The target is a GAF domain-containing protein from Alphaproteobacteria.

Target sequence: MFPVPYNDAQRLKSLESYKILDTPTEEAFDHLTRLARAEFGTPFTMLSLVDSTRQWCKSRQGFDAVETPRDMAFCSHTILSDEPLVILDATRDARFRCSPLVCHKPGIRFYAGAPLINREGLRLGSFCVMDTEACAGFPLEEVRELQDFAHFAMQLIEMRRPVEHMSLPTPEREHPAKGTFEPSLVFLTPKDRHWPH

Starting nanobody (VHH), numbered sequentially along the chain: QVQLQESGGGLVQPGGSLRLSCSASGSISRIFESGWYRQALGKQRELVANIGLFGFTNYIDSVKGRFTISRDNAKNMVYLQMNSLKPEDTAVYFCNAAQYSARRGGEEYDYWGQGTQVTVSS

The two are predicted to dock like this:
């Protein structure tokens, strides 16, 4: 049984309004997850949205699956709070030590996820990093950086809403983020850095 | 409560190809791993291939490079593409799914299809 936030029905209705579930990959999201993977030095990075029964990946690095059942997903817990969820060693966490993600391949040990919080305060999913090796720590500076990634990911998601109200009959599609919506690149200088094991 | 149905078996000449399909129905939301096993006449059932979380796959050595497992979550289908078939691949092929439940601290259940015959003969 997975945890359910108090307002899950409202949260799911809001998620549907973005028309983002089951859409193709998009470079703007993949660029962000690539930058995060390089910045945190973890093998797995994910921008996920938590649907009624599944966690669905809008963007992912290091693996090929687009979804995980909600009952075993780490991100199902991340959406319970505005604060990031940090699990240094999942084998020592009673919520996850028997999860197939921990007990079978991939064998996740470390998880850090920041909630994707929309303008209404609803937590639609998570921007997260994961590793098969436990981590000794995840300092506040890194927690804040992860929150920045989540914030920028949520801004990209907000730009999609509402698609049915933004139909413009032009012969040439204009990029909606042209020139004014790339603030994340100012703070995300790539670093060749690995966190301690 | 998970029902699995195989299809795509048949008779094929050595060197030929078959594609097995497995449809899943019922309470399928917690399936975390799906795969194919086979049982030759007079032998024990053996793993052939599986696909699990994050898309990780496993194959027995005798089929590596010849068989490919894939999954279509939208259609609740798992496929086994079998190329370069050999007489020793002759068996009944069974679809398998492993399901997780958080009850009682995490339980895992296996479900099985009824099997589909693959026969490779000259």
């Amino acid at each position: 049984m997975f945890p359910v936030p108090y307002n899950d029905a409202q949260r799911l209705k809001s998620l549907e309004s973005y028309k983002i579930l089951d859409t193709p990959t998009e470079e703007a999201f993949d660029h962000l997850t690539r930058l995060a993977r390089a910045e945190f030095g973890t093998p797995f990075t994910m921008l996920s949205l938590v649907d009624s029964t599944r966690q669905w990946c809008k963007s992912r690095q290091g693996f090929d699956a687009v979804e995980t059942p909600r009952d075993m997903a780490f991100c199902s817990h991340t959406i319970l709070s505005d604060e990031p969820l940090v699990i240094l060693d999942a084998t020592r966490d009673a919520r996850f030590r028997c999860s197939p993600l921990v007990c079978h391949k991939p064998g996740i040990r470390f998880y850090a996820g920041a909630p994707l919080i929309n303008r209404e305060g609803l937590r639609l999913g998570s921007f997260c990093v994961m590793d098969t090796e436990a981590c000794a720590g995840f300092p506040l500076e890194e927690v804040r950086e992860l929150q920045d990634f989540a914030h920028f990911a949520m801004q990209l998601i907000e730009m999609r809403r509402p698609v049915e109200h933004m139909s413009l009959p032009t012969p040439e599609r204009e990029h909606p983020a042209k020139g004014t919506f790339e603030p994340s690149l100012v703070f995300l200088t790539p670093k060749d850095r690995h966190w301690p094991h | 409560q998970v029902q699995l149905q195989e299809s795509g078996g048949g008779l094929v000449q050595p060197g030929g190809s078959l594609r097995l399909s497995c449809s899943a129905s019922g309470s399928i939301s917690r399936i975390f791993e799906s795969g194919w096993y086979r049982q030759a006449l007079g032998k024990q059932r053996e793993l052939v291939a599986n696909i699990g979380l994050f898309g990780f796959t496993n194959y027995i050595d005798s089929v590596k490079g010849r068989f490919t497992i894939s999954r279509d979550n939208a259609k609740n289908m798992v496929y086994l593409q079998m190329n370069s078939l050999k007489p020793e691949d002759t068996a009944v092929y069974f679809c398998n799914a492993a399901q997780y439940s958080a009850r009682r601290g995490g339980e895992e259940y296996d479900y099985w299809g009824q099997g589909t015959q693959v026969t490779v003969s000259s």

All structures and binding effects described here are predicted by computation, and none has been measured in a laboratory.

Round 1 applies p.Asn58Asp/p.Tyr100Trp to the starting nanobody, and the pair is predicted to be beneficial. In CDR2, Asn58 hydrogen-bonds to target Lys105, whereas the negatively charged Asp58 forms a salt bridge with it. In CDR3, Trp100 keeps the tyrosine's packing against target Met72, Cys98, Ser99 and Pro100, while also reaching Asp71 and hydrogen-bonding to the Cys98 backbone. The charge pair, the larger ring or both could account for the gain. This variant becomes the working design.

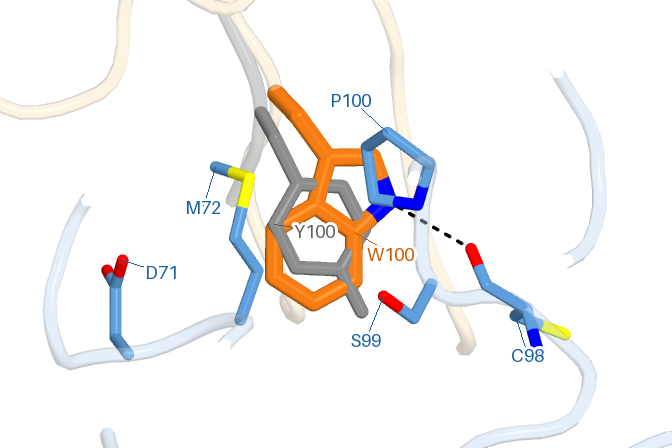
The p.Tyr100Trp site, with the old side chain gray, the new one orange, and target Asp71, Met72, Cys98, Ser99 and Pro100 blue. Each close-up shows one of several predicted models, with close polar atoms joined by dashes; the text counts only contacts that most of the models share.

Round 2 tries p.Asp58Arg/p.Glu108Arg, which is predicted to bind far worse than the working design. Arg58 loses the salt bridge to target Lys105 and finds no lasting partner. In CDR3, Glu108 packs against and hydrogen-bonds to target His104, which Arg108 only grazes. Both mutations put positive charge near the target lysine, so repulsion is a plausible cause, though their effects cannot be separated.

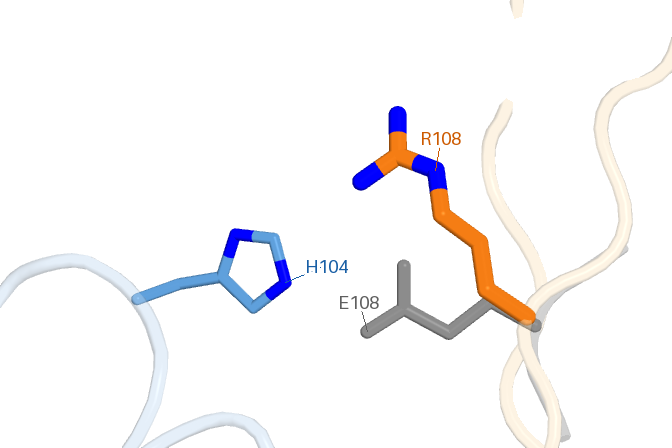
The p.Glu108Arg site beside target His104.

In round 3, p.Leu53Ile/p.Phe54Thr is predicted to be strongly deleterious. These CDR2 residues cover a largely hydrophobic patch: Leu53 rests on target Met72, Pro100 and Leu101, and Phe54 on target Phe44, Phe63, Leu101, Pro106 and Met130. Ile53 meets target Pro69 instead. Thr54 makes backbone hydrogen bonds to target Asp64 and Ala65 but packs only against Pro106, and binder Phe56 loses its contact with target Lys105. Backbone bonding apparently cannot replace so much nonpolar packing.

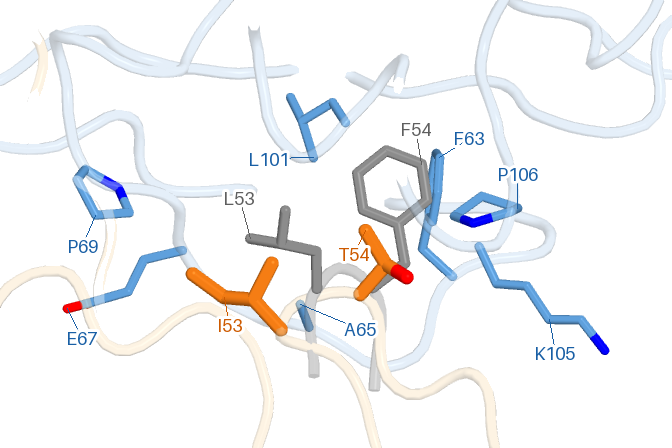
The p.Leu53Ile/p.Phe54Thr sites among target Phe63, Ala65, Pro69, Leu101 and Pro106.

Round 4 combines p.Phe32Met/p.Phe54Ile/p.Phe56Leu/p.Glu108Thr, and the variant is predicted to bind much worse. It cannot be placed reliably on the target, so only the old contacts offer clues. Besides the Phe54 ring and the Glu108 carboxylate, it gives up Phe32, which lies against target Met72, Pro100 and His104, and Phe56, which lies against target Phe44, Lys105 and Pro106. Removing these aromatic rings together probably strips out the core of the interface.

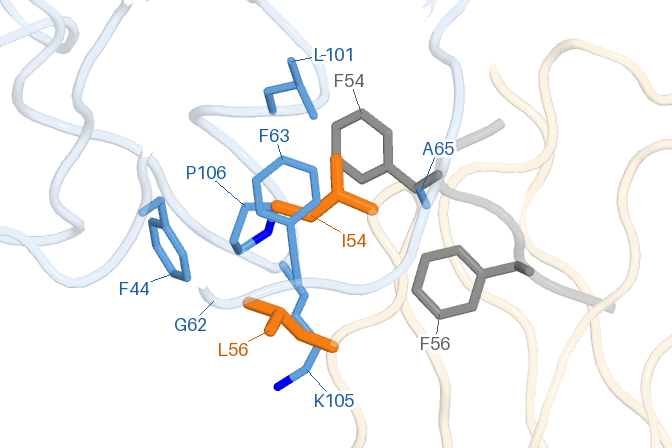
The p.Phe54Ile/p.Phe56Leu sites with target Phe44, Phe63, Leu101, Lys105 and Pro106.

Round 5 makes the single mutation p.Asp58Trp, which is predicted to be deleterious. Trp58 has no persistent target contact, and the salt bridge to target Lys105 disappears. A new backbone hydrogen bond between binder Phe54 and target Ala65 does not make up the difference. Position 58 seems to gain more from negative charge than from bulk.

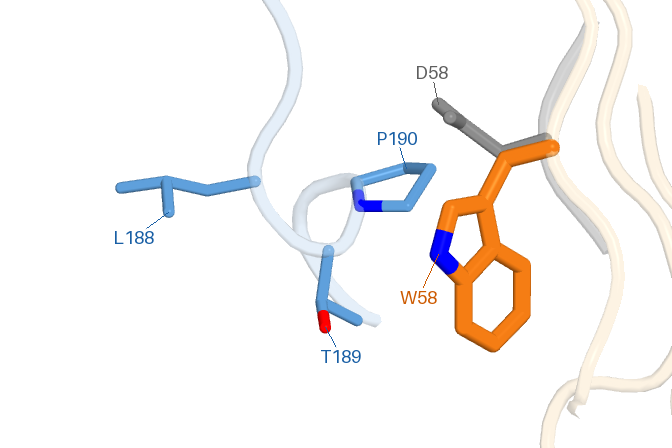
The p.Asp58Trp site with target Leu188, Thr189 and Pro190, the old binder superimposed on the new pose.

With p.Ile31Trp/p.Leu53Ile/p.Phe54Leu/p.Phe56Pro in round 6, the nanobody is predicted to bind far worse. Leu54 retains part of the hydrophobic patch but no longer reaches target Phe44 or Met130. Ile53 trades target Pro100 and Leu101 for Pro69, Pro56 only brushes target Lys105, and Trp31 makes no stable contact. Binder Arg30 and Phe32 also lose their packing against target Asp71 and Met72, respectively. The losses span CDR1 and CDR2 and cannot be assigned to one mutation.

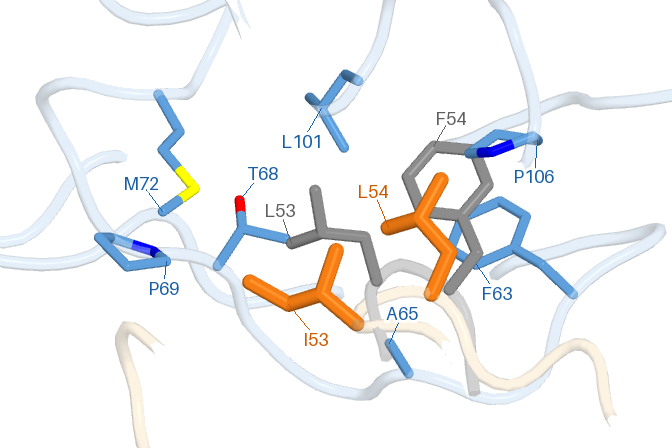
The p.Leu53Ile/p.Phe54Leu sites among target Phe63, Ala65, Pro69, Met72, Leu101 and Pro106.

Round 7 tests p.Phe56Met, which is predicted to be neutral. Methionine packs against target Phe44, Lys105 and Pro106 just as phenylalanine does, suggesting that a flexible nonpolar chain can stand in for the ring here. Binder Phe54 picks up target Ile108 and binder Ala102 settles against target Met1, without a net benefit. The working design remains the one from round 1.

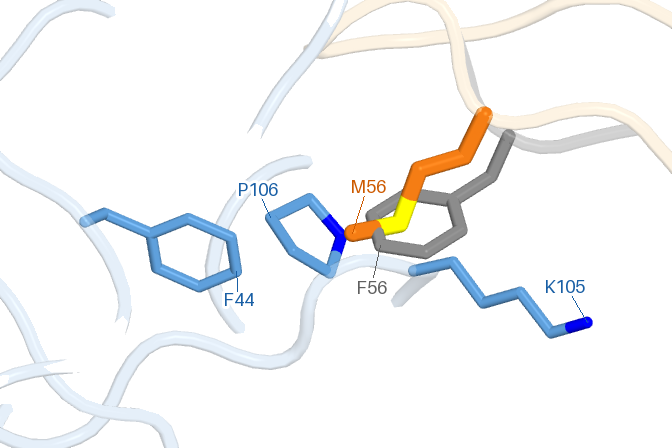
The p.Phe56Met site against target Phe44, Lys105 and Pro106.

In round 8, p.Leu53Gln/p.Asp58Tyr is predicted to be severely deleterious. No dependable model of the complex emerges. Judging from the old contacts, glutamine would bring a polar amide among nonpolar target Met72, Pro100 and Leu101, while tyrosine would forfeit the salt bridge with target Lys105.

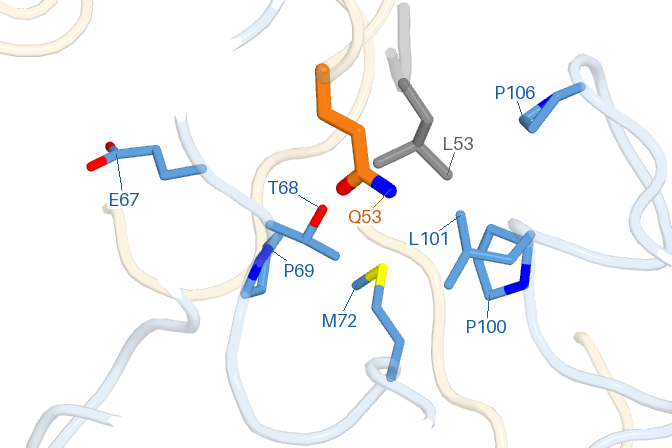
The p.Leu53Gln site overlaid on the earlier design's pose, with target Pro69, Met72, Pro100 and Leu101.

Round 9 introduces p.Arg30Gly in CDR1, and the variant is predicted to bind better. Arg30 packs against target Asp71 and forms a salt bridge with it, whereas Gly30 only skims target Pro69, Asp71 and Met72. That local loss does not explain the improvement. Elsewhere, binder Phe54 gains a backbone hydrogen bond to target Ala65, and framework Asn73 gains a hydrogen bond to target Glu67, so glycine may let the nanobody seat more comfortably. The mutation joins the working design.

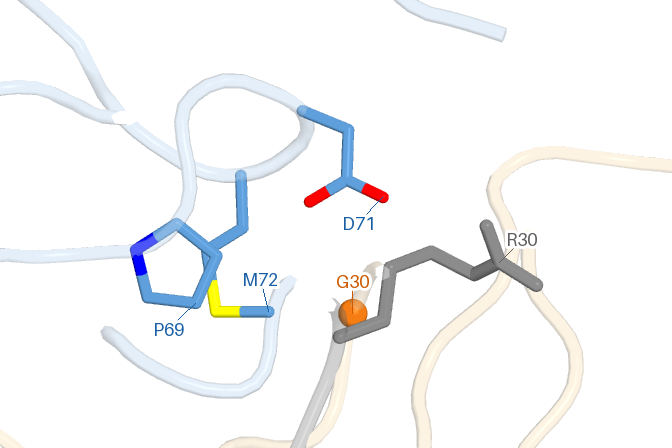
The p.Arg30Gly site near target Pro69, Asp71 and Met72.

Round 10 brings p.Ala102Ser in CDR3, and its effect is predicted to be neutral. Ala102 makes only glancing contact with target Met1. Ser102 hydrogen-bonds to the Met1 backbone and engages target Asp71 through both its backbone and its side chain, but the bond between binder Phe54 and target Ala65 is lost. That loss, or the cost of taking polar groups out of water, may offset the new bonds. The working design keeps alanine.

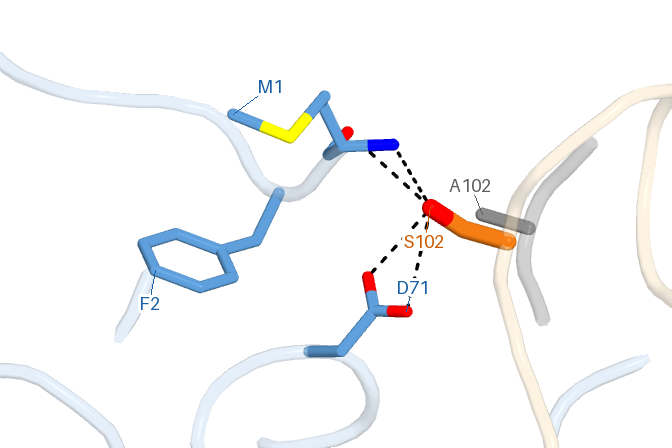
The p.Ala102Ser site with target Met1, Phe2 and Asp71.

The round 11 variant, p.Leu53Ile/p.Phe54Tyr/p.Asp58Ser/p.Gly105Leu, is predicted to bind much worse. Its placement on the target is too uncertain to show new contacts. The mutations alter branching at position 53, add a hydroxyl to the ring in the hydrophobic patch, remove the charge that pairs with target Lys105, and add bulk where binder Gly105 lightly meets target Cys98. Any of these could contribute.

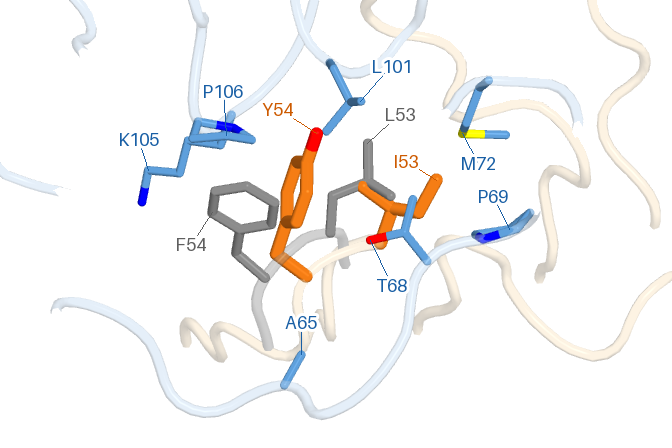
The p.Leu53Ile/p.Phe54Tyr sites overlaid on the earlier design's pose, with target Ala65, Pro69, Met72, Leu101 and Pro106.

Round 12 applies p.Ser29Ile/p.Phe56Met/p.Ala102Ser/p.Arg103Leu, a set predicted to be beneficial. Ile29 reaches target Thr53, where Ser29 has no lasting contact. Met56 holds target Lys105 and Pro106 but not Phe44, and Ser102 packs against target Met1 while hydrogen-bonding to its backbone and to Asp71. Leu103 loses the arginine's faint contact with target Met1, and binder Phe54 loses its bond to target Ala65. Because p.Phe56Met and p.Ala102Ser are each neutral alone in earlier rounds, the gain may come from Ile29, Leu103 or the combination. All four enter the working design.

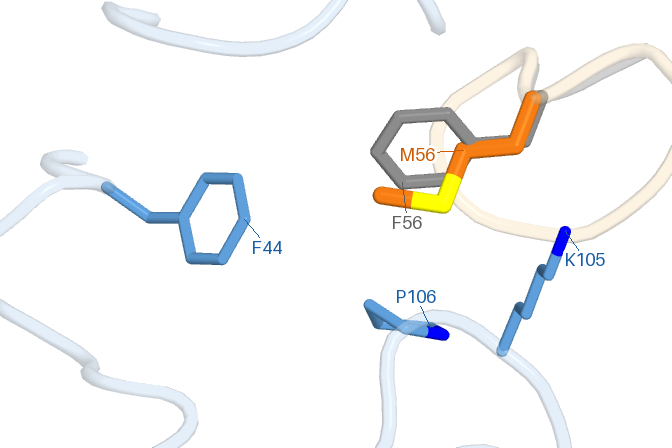
The p.Phe56Met site in round 12, with target Phe44, Lys105 and Pro106.

In round 13, p.Ile31Ser alone is predicted to be strongly deleterious. The variant yields no trustworthy bound structure, although Ile31 hardly touches target Pro69, so direct contacts do not explain the result. The isoleucine may instead support the shape of CDR1 and position the neighbouring Phe32, which a small polar residue might fail to do.

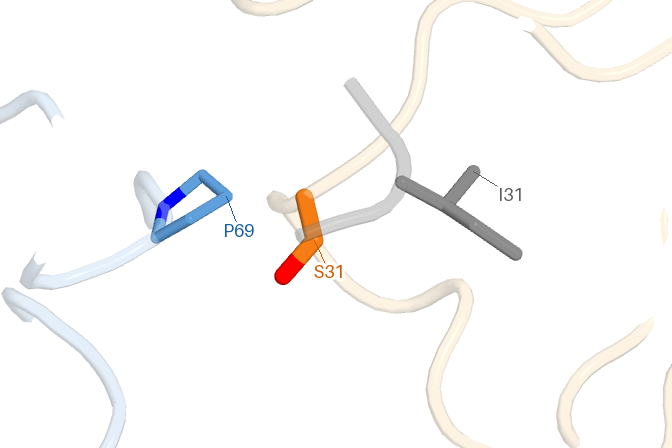
The p.Ile31Ser site overlaid on the earlier design's pose, beside target Pro69.

Round 14 tests p.Ser102Gly, and the nanobody is predicted to bind worse. Gly102 still hydrogen-bonds to target Met1 and Asp71 through its backbone, but the side-chain bond to Asp71 and the packing against Met1 are gone. Since alanine and serine perform alike in round 10, the penalty may reflect the lack of any side chain, or a looser loop, more than the missing hydroxyl.

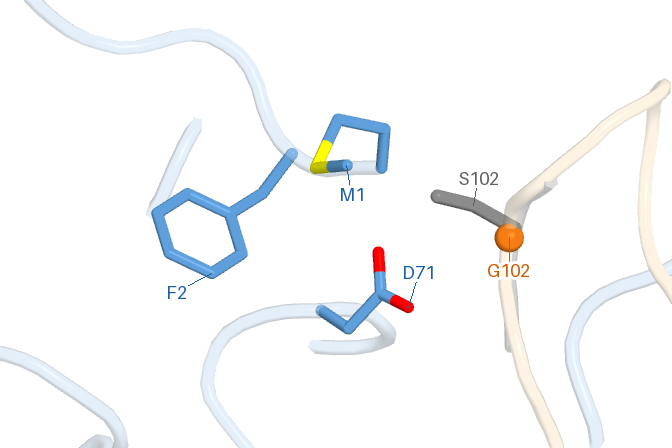
The p.Ser102Gly site with target Met1, Phe2 and Asp71.

In round 15, p.Asp58His is predicted to be deleterious. The mostly uncharged histidine loses the salt bridge to target Lys105 and forms no steady contact in its place, while binder Leu53 slips off target Met72. As with tryptophan, the result suggests that this position depends on its negative charge.

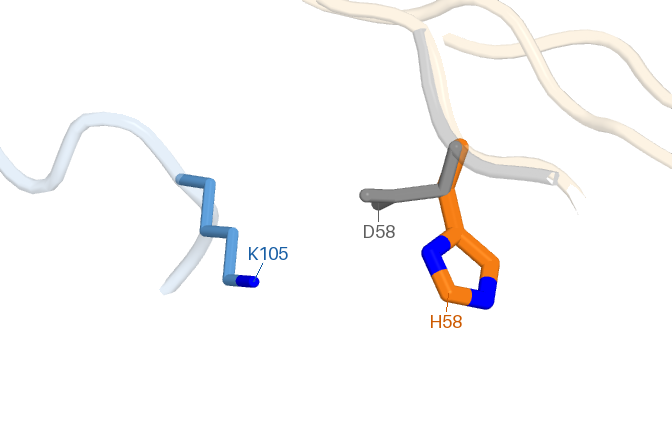
The p.Asp58His site beside target Lys105.

The best design overall is the working design from round 12, which carries p.Ser29Ile/p.Arg30Gly/p.Phe56Met/p.Asn58Asp/p.Tyr100Trp/p.Ala102Ser/p.Arg103Leu. It is predicted to bind far better than the starting nanobody, and its interface is modelled with confidence.

Final sequence: QVQLQESGGGLVQPGGSLRLSCSASGSIIGIFESGWYRQALGKQRELVANIGLFGMTDYIDSVKGRFTISRDNAKNMVYLQMNSLKPEDTAVYFCNAAQWSSLRGGEEYDYWGQGTQVTVSS

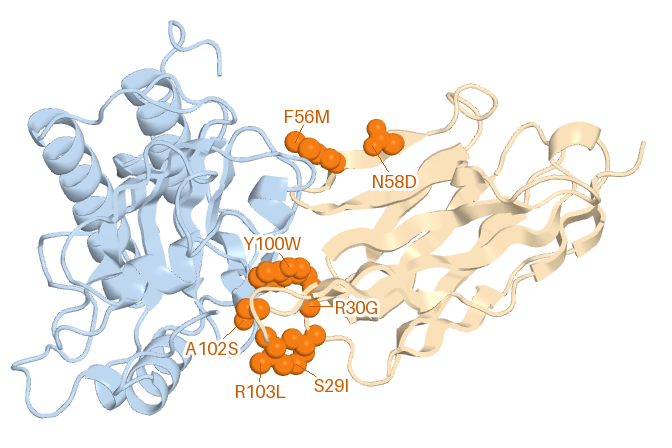
The whole final complex, with the target pale blue, the binder pale orange and the side chains that differ from the start as orange spheres.

Against this target, the predictions favor a hydrophobic core with well-matched polar contacts around it. Binder Leu53 and Phe54 cover target Phe44, Phe63, Met72, Pro100, Leu101, Pro106, Ile108 and Met130. Every variant that replaces either is predicted to bind far worse, although none changes one of them alone. Binder Phe32 and Trp100 add aromatic packing around target Met72 and Pro100, and position 56 accepts either phenylalanine or methionine against target Lys105 and Pro106.

Around that core, the predictions favor aspartate at 58 opposite target Lys105, isoleucine at 31, glycine over arginine at 30, and a small side chain such as serine at 102 near target Met1 and Asp71. The best design also pairs binder Ile29, Asn73 and Glu108 with target Thr53, Glu67 and His104, respectively, though their individual contributions are untested. The changes to avoid are shrinking the core residues or making them polar, placing bulky uncharged or positive residues at 58, and using serine at 31 or glycine at 102.